Scientist: The target is a DUF971 domain-containing protein from a Blastocatellia bacterium: MNAHAAVRPRAIKKIGASELHILWSDGHTSIYRASYLRRHCRCALCVDEWTGRPLLAPEAIPDDLTIVSVELVGQYALHFQWSDGHSTGIYPFAQLRALCPCEQCAGASSSHAPLT

The starting nanobody, numbered sequentially along the chain, is: QVQLVESGGGLAKPGGSLRLSCVATGTLSSLTVVGWYRQAPGKDRELVAEILLGGYLRYADSVKGRFTISRDDAKNAVYLQMSDLKSEDTAVYYCNIEDYSGYSGLLGGYKYWGQGTRVTVSS

The two are predicted to dock like this:
């Protein structure tokens, strides 16, 4: 329908210790590994505000990282407590939707790399 | 206020089959996660199988290839087809529904449990 409509979550479920599933208002379901989300944290401890360079080495994040807790921030974002003790990142729903790691979405998010 | 009624349990021999059914008084939808759990004597309740948001399936490793979960939303029913039963499958089996409809359900749906149906596998 309207390509400019805001995408909102309809349901959010933590699956086991290390997965988050989000059903979106556009009908899409995103499946995220905890380690994947953690590696995309944009807080000031993970990304240099001045240069935009990552302060977080992705290889320092274990693949078996777990979600200790997840909370809503207003009606626009999620906040996570990670098993590595990190909890300073806030993930707006627009950011989460854009980060969907599925094959269809990962290709669509790149303006310089057409789908293969 | 959703009530769940399980049926189809009973006595089976190793290698046998049973089909569990669970009928809900509420409406099943795309915002409803459905599942089967089991509890053997002296053990904690454990997941057997579930149909997640988006239709994704999850099975316990111990039942993969032997059990199949399914749902029929027109009948408000959830099923567990159990094949190649083993003595280790002996347990009380519980139907579970997690309903995400409404605002209060966004980060965790309301969970509903049945009373359970007993499955005994013995020679």
């Amino acid at each position: 329908m309207n390509a400019h409509a805001a995408v909102r979550p309809r349901a959010i479920k933590k699956i086991g210790a290390s997965e988050l599933h989000i059903l979106w208002s556009d009908g899409h379901t995103s499946i995220y590994r905890a380690s994947y989300l953690r590696r995309h944290c944009r807080c000031a401890l993970c990304v240099d505000e001045w240069t935009g360079r990552p302060l977080l080495a992705p290889e320092a994040i274990p693949d078996d990282l777990t979600i200790v807790s997840v909370e809503l921030v207003g009606q626009y974002a999620l906040h996570f407590q990670w098993s590595d003790g990190h909890s300073t990142g806030i993930y707006p729903f627009a950011q989460l939707r854009a980060l969907c790691p599925c094959e269809q979405c990962a290709g669509a998010s790149s303006s310089h790399a057409p789908l293969t | 206020q959703v009530q769940l009624v399980e049926s189809g349990g009973g006595l089976a021999k190793p290698g046998g089959s049973l089909r569990l059914s669970c009928v809900a008084t509420g409406t099943l939808s795309s915002l409803t996660v459905v599942g089967w759990y089991r509890q053997a004597p002296g053990k904690d309740r454990e997941l057997v199988a579930e149909i997640l948001l988006g239709g994704y399936l999850r099975y316990a490793d111990s039942v993969k290839g032997r059990f199949t979960i399914s749902r029929d939303d027109a009948k408000n029913a959830v099923y567990l087809q159990m094949s190649d039963l083993k003595s280790e499958d002996t347990a009380v089996y519980y139907c579970n529904i997690e309903d995400y409809s409404g605002y209060s359900g966004l980060l965790g749906g309301y969970k509903y449990w049945g009373q359970g149906t007993r499955v005994t596998v013995s020679s």

Colleague: All structures and outcomes here come from computational prediction, with no experimental confirmation.

Scientist: The first mutant combines R58E in the binder's CDR2 with L106R in CDR3. What do the original residues touch?

Colleague: R58 rests on target I15. L106 contacts target P9, R10, A11, I12 and L72, and shares a backbone hydrogen bond with I12. Predicted affinity is far lower, and no reliable pose emerges. Both edits put new charges near greasy surfaces, but neither can be blamed alone.

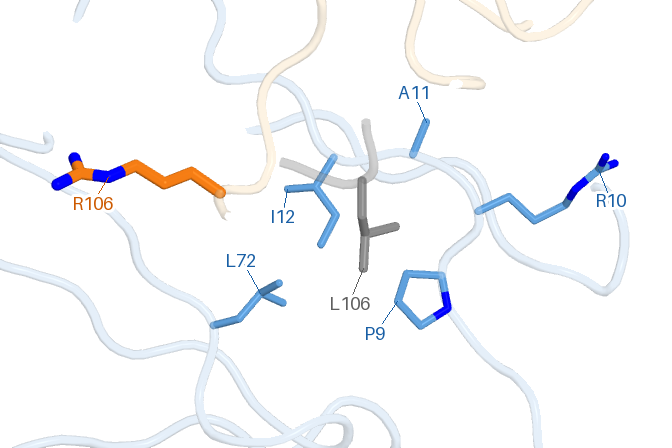
L106R, overlaid on the earlier pose near target P9, R10, A11, I12 and L72, with the old side chain gray, the new one orange and target residues blue. Only one of the repeated predictions is pictured each time, with dashes for its possible hydrogen bonds; only those that persist from model to model count as bonds in the text.

Scientist: What about L106A, shortening that same leucine?

Colleague: It is predicted to bind more weakly. Alanine keeps the backbone bond and contact with target I12 but loses the other four neighbours, suggesting that leucine's reach matters.

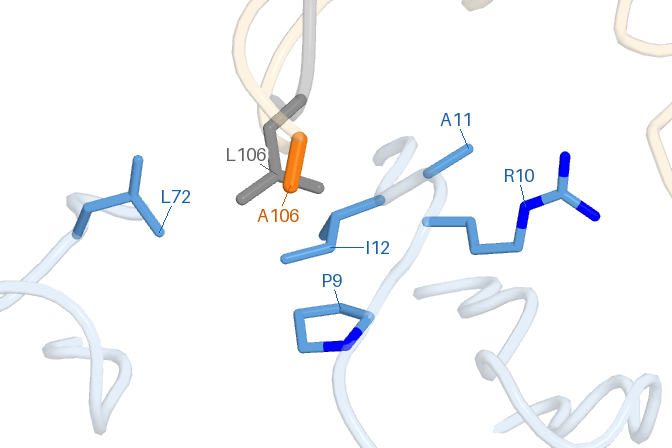
L106A beside target P9, R10, A11, I12 and L72.

Scientist: Next is G54Q in CDR2, where glycine just grazes target T29.

Colleague: This is predicted to impair binding severely. The pose is too uncertain to interpret, though the loop may need glycine's small size or backbone freedom.

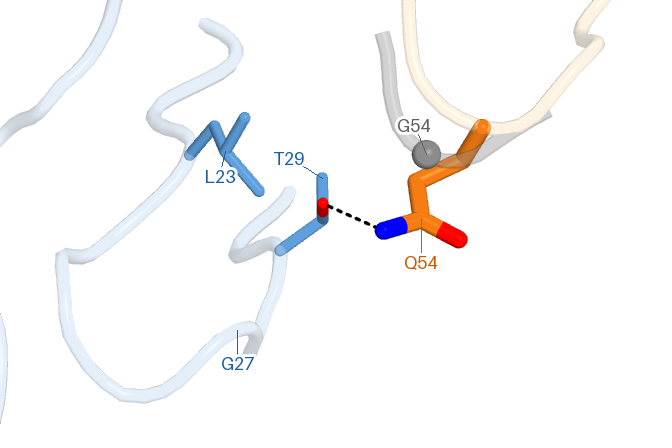
G54Q near target L23, G27 and T29.

Scientist: Binder L107 lies against target I12, V70, E71 and L72. How does L107I fare?

Colleague: Predicted affinity is higher, so it becomes the incumbent, the best design so far. The neighbours are unchanged and don't explain the gain. Isoleucine branches closer to the backbone, which may suit these target strands.

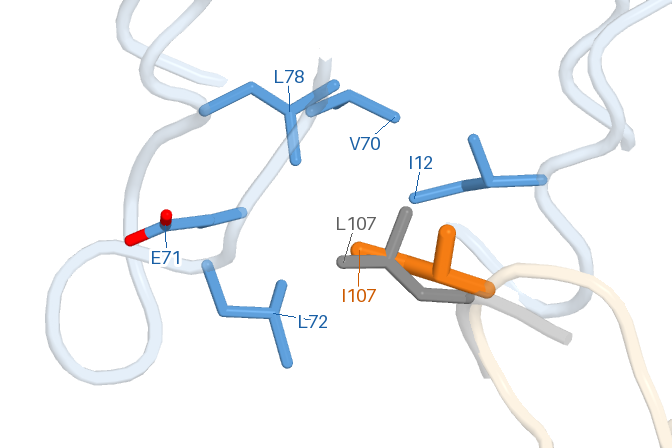
L107I among target I12, V70, E71, L72 and L78.

Scientist: Now L31D in CDR1, where leucine touches target R10, plus I107L, restoring leucine on that patch.

Colleague: The mutant is predicted to bind much more weakly. D31 forms a salt bridge with R10 and touches target L23, and L107 keeps the same neighbours, but binder G108 loses its backbone hydrogen bond to target I12. Undoing the isoleucine probably contributes, and the new bridge evidently doesn't compensate.

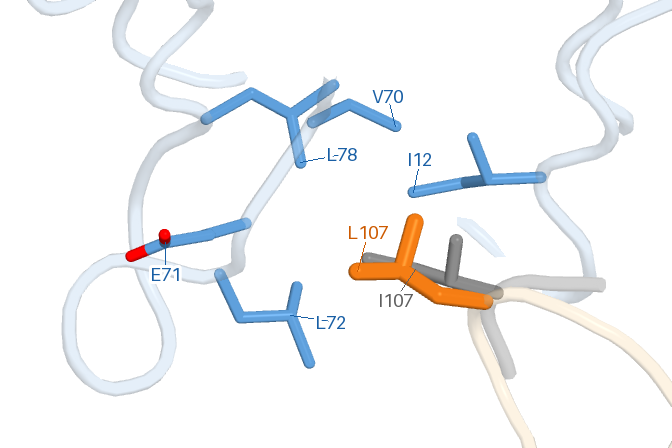
I107L with target I12, V70, E71, L72 and L78.

Scientist: What about S30E with G105S? Binder S30 brushes target L23, and G105 has no consistent contact.

Colleague: Together they are predicted to improve binding, and both join the incumbent. E30 makes a salt bridge with target R10, while S105 still lacks a regular partner. The charge pair is the likelier cause, although the edits aren't separated.

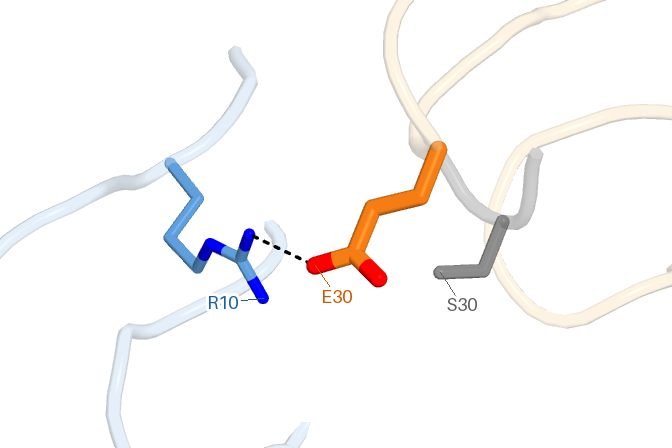
S30E near target R10, with the old binder overlaid on the new pose.

Scientist: In CDR3, Y100 sits on target A11. What does Y100I do?

Colleague: Predicted affinity is much lower. Isoleucine only skims target A11 and K13, and binder L52 loses contact with K13. The flat ring probably covers this strand in a way a shorter, branched chain cannot.

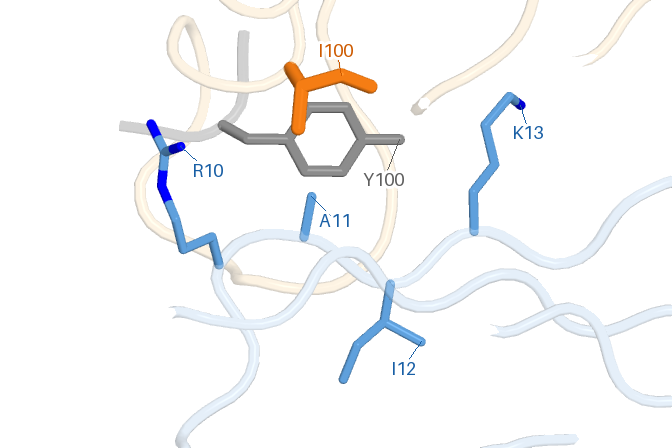
Y100I beside target R10, A11, I12 and K13.

Scientist: Take Y56W and R58K, both in CDR2. The old residues lean on target I31 and I15, respectively.

Colleague: This pair is predicted to bind more weakly. W56 still touches I31 without gaining a partner, and K58 scarcely reaches I15. Lysine keeps the charge, so arginine's shape may matter, though tryptophan could also be responsible.

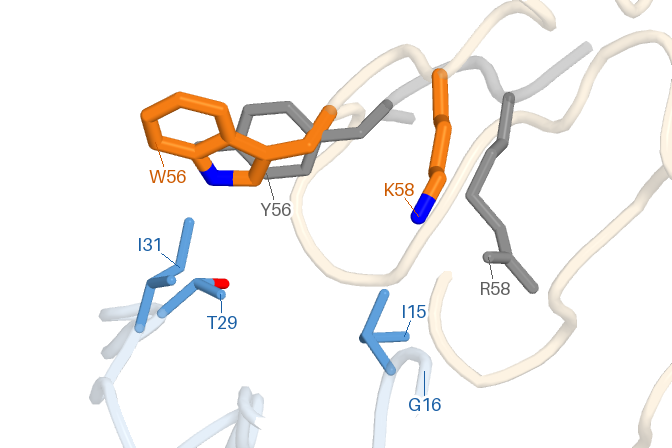
Y56W and R58K near target I15, G16, T29 and I31.

Scientist: And L31M with L52W? Binder L31 touches target R10 and L23, while L52, in CDR2, touches K13 and I15.

Colleague: The mutant is predicted to bind more tightly and becomes the incumbent. M31 has no stable contact, but W52 spans target K13, H21 and L23, and binder Y56 now packs against and hydrogen-bonds to H21. The broad indole plausibly fills this surface better, though its effect isn't isolated. The gain comes despite binder L53 leaving target A11 and binder K111 nearing the similarly charged K13.

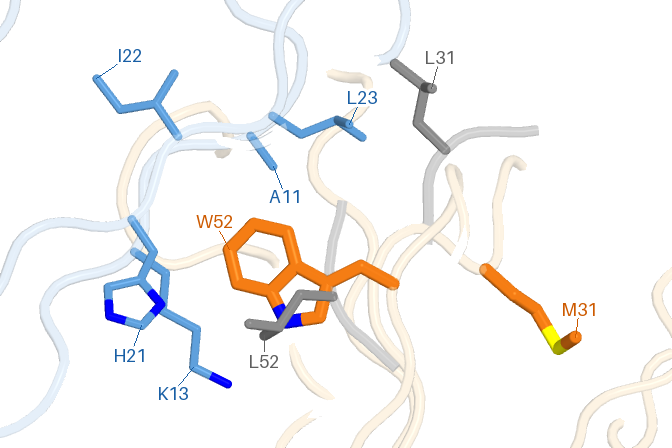
L52W and L31M near target A11, K13, H21, I22 and L23, with the old binder overlaid on the new pose.

Scientist: Y100 currently covers target A11 and K13. What happens with Y100E?

Colleague: It is predicted to impair binding greatly. Glutamate instead contacts target R10 and forms a salt bridge. Binder W52, E98 and Y103 also gain packing on target T29, K13 and Q75, respectively. As with isoleucine, losing the ring seems to be the cost, and these new contacts don't repay it.

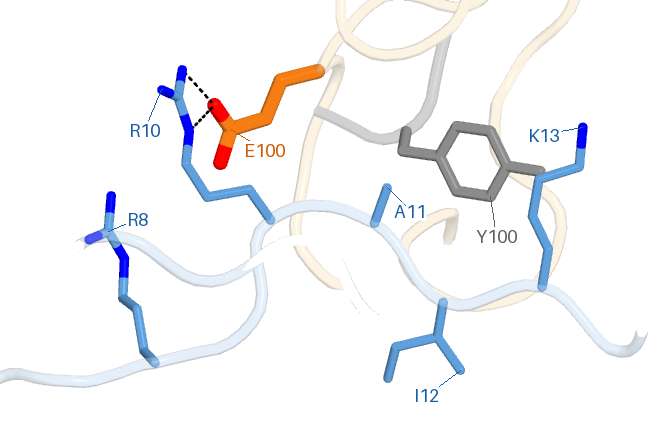
Y100E near target R8, R10, A11, I12 and K13.

Scientist: Consider G54T with G108K. Binder G54 lightly touches target G27, and G108 bonds backbone to backbone with target I12.

Colleague: Predicted affinity is far lower. T54 contacts target L23 and G27 and hydrogen-bonds to T29, and binder L53 gains R10 and L23. But K108 loses the backbone bond and finds no lasting partner. That loss may dominate, although glutamine's result suggests that replacing G54 could be costly too.

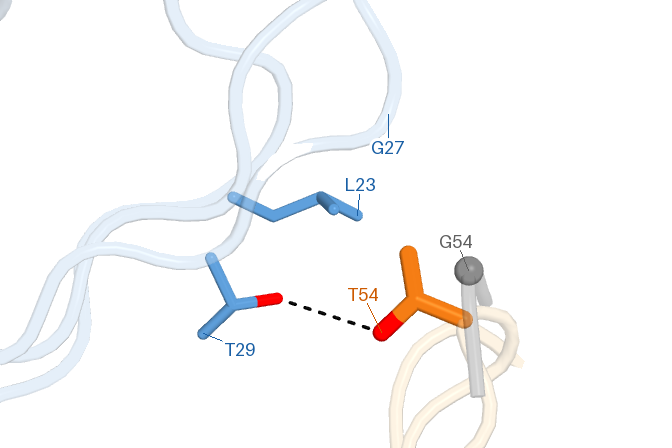
G54T beside target L23, G27 and T29.

Scientist: How about L106S and I107Y? The leucine contacts target P9, R10, I12 and L72, and the isoleucine I12, V70, E71 and L72.

Colleague: The mutant is predicted to bind far more weakly. S106 keeps no regular contact, and Y107 retains only I12 and V70. Both backbone bonds to I12 disappear, as does the hydrogen bond from binder Y56 to target H21. A small polar residue beside a bulky ring probably fails to seat the loop.

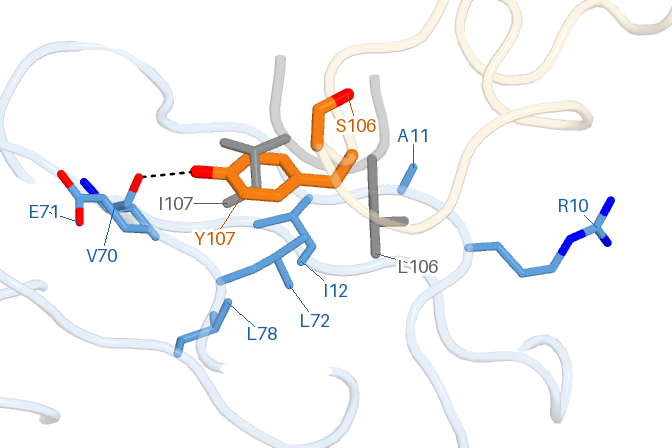
I107Y and L106S near target R10, A11, I12, V70, E71, L72 and L78.

Scientist: At the same two positions, with the same starting contacts, what do L106R and I107L do?

Colleague: They are predicted to impair binding heavily. L107 keeps its four neighbours, but R106 merely brushes target L72, and both backbone bonds to I12 go. Arginine likely suits neither the hydrophobic patch nor nearby target R10, and leucine at 107 was already less favored.

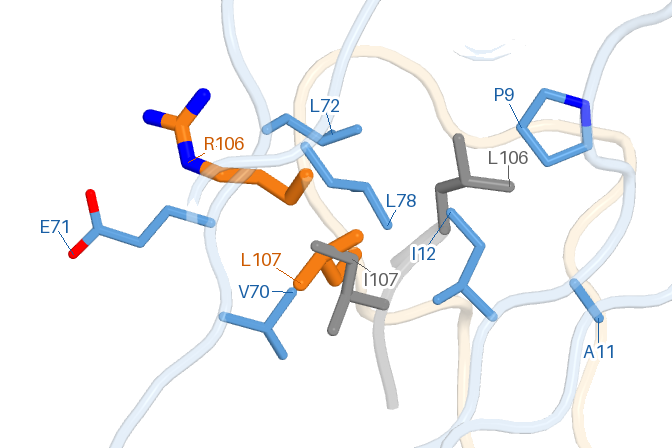
I107L and L106R near target P9, A11, I12, V70, E71, L72 and L78.

Scientist: Next, W52G replaces the residue on target K13, H21 and L23, and L106Y the one on P9, R10, I12 and L72.

Colleague: Predicted affinity is drastically lower, with no dependable pose. Glycine removes a broad packing surface and tyrosine may crowd the leucine's site, but either could account for the loss.

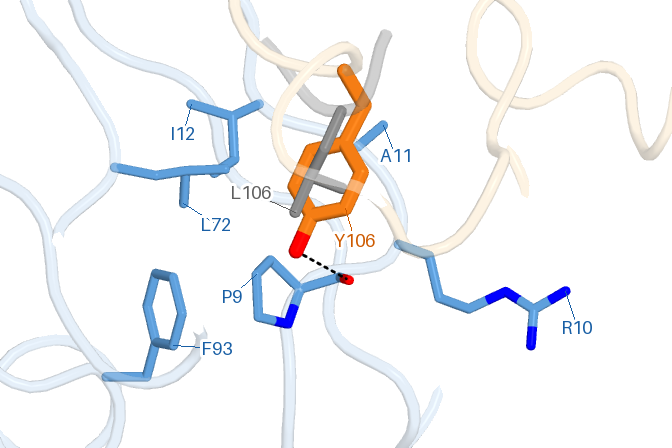
L106Y among target P9, R10, A11, I12, L72 and F93.

Scientist: Binder E30 pairs with target R10, and R58 lies on target I15. What about E30R with R58H?

Colleague: That is predicted to bind much more weakly. R30 puts a positive charge beside R10, H58 makes no persistent contact, and binder Y56 loses its hydrogen bond to target H21. Repulsion and lost packing probably both contribute.

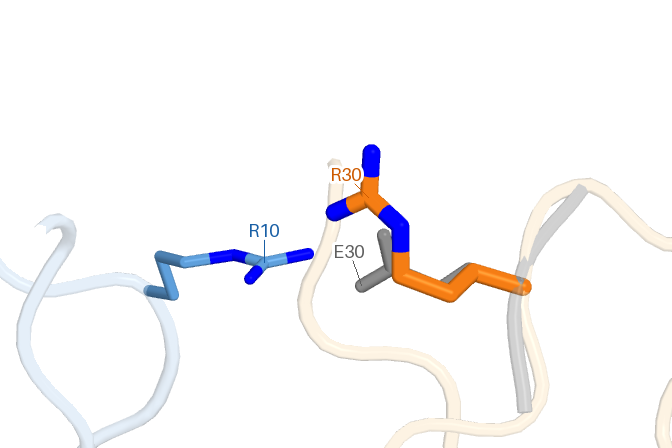
E30R beside target R10.

Scientist: And R58Y alone, replacing that arginine on target I15?

Colleague: Predicted affinity is lower. Tyrosine doesn't hold on to I15, and the bond from Y56 to H21 again disappears. Arginine's long chain may both reach I15 and help position Y56.

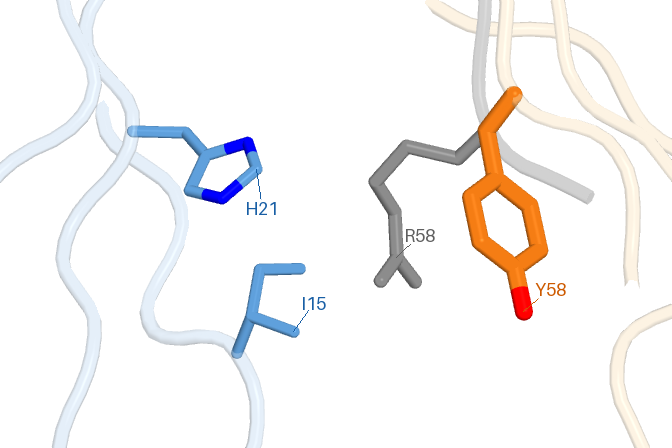
R58Y near target I15 and H21.

Scientist: Which design is best overall?

Colleague: The incumbent carrying S30E, L31M, L52W, G105S and L107I. It is predicted to bind far more tightly than the start, with a confidently modelled interface: QVQLVESGGGLAKPGGSLRLSCVATGTLSEMTVVGWYRQAPGKDRELVAEIWLGGYLRYADSVKGRFTISRDDAKNAVYLQMSDLKSEDTAVYYCNIEDYSGYSSLIGGYKYWGQGTRVTVSS

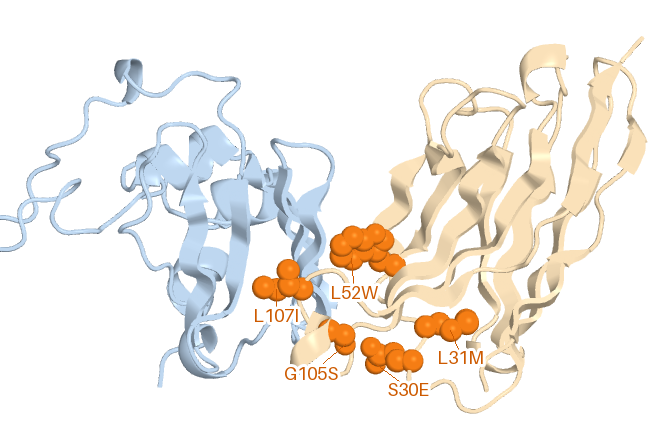
The whole final complex, with the target pale blue, the binder pale orange and side chains that differ from the start as orange spheres.

Scientist: So what does this target want from a binder?

Colleague: The predictions favor a CDR3 with leucine at 106 and isoleucine at 107, covering the patch around target I12 and L72, while the backbones of binder 106 and G108 hydrogen-bond to I12. They favor tyrosine at 100 over target A11 and K13, and in the final model binder Y103 also contacts target L72 and G74.

In CDR2, the favored design has tryptophan at 52 across target K13, H21 and L23, glycine at 54, tyrosine at 56 bonding to H21, and arginine at 58 on I15. Acidic residues meet the target's positive charges: binder E30 pairs with R10, and E50 and E98 with K13.

The predictions argue against shrinking or charging position 106, replacing G54 or G108, placing a positive charge beside target R10, and trading the ring at 100 for a salt bridge. A new polar contact is no guarantee of higher predicted affinity when packing or backbone bonds are lost.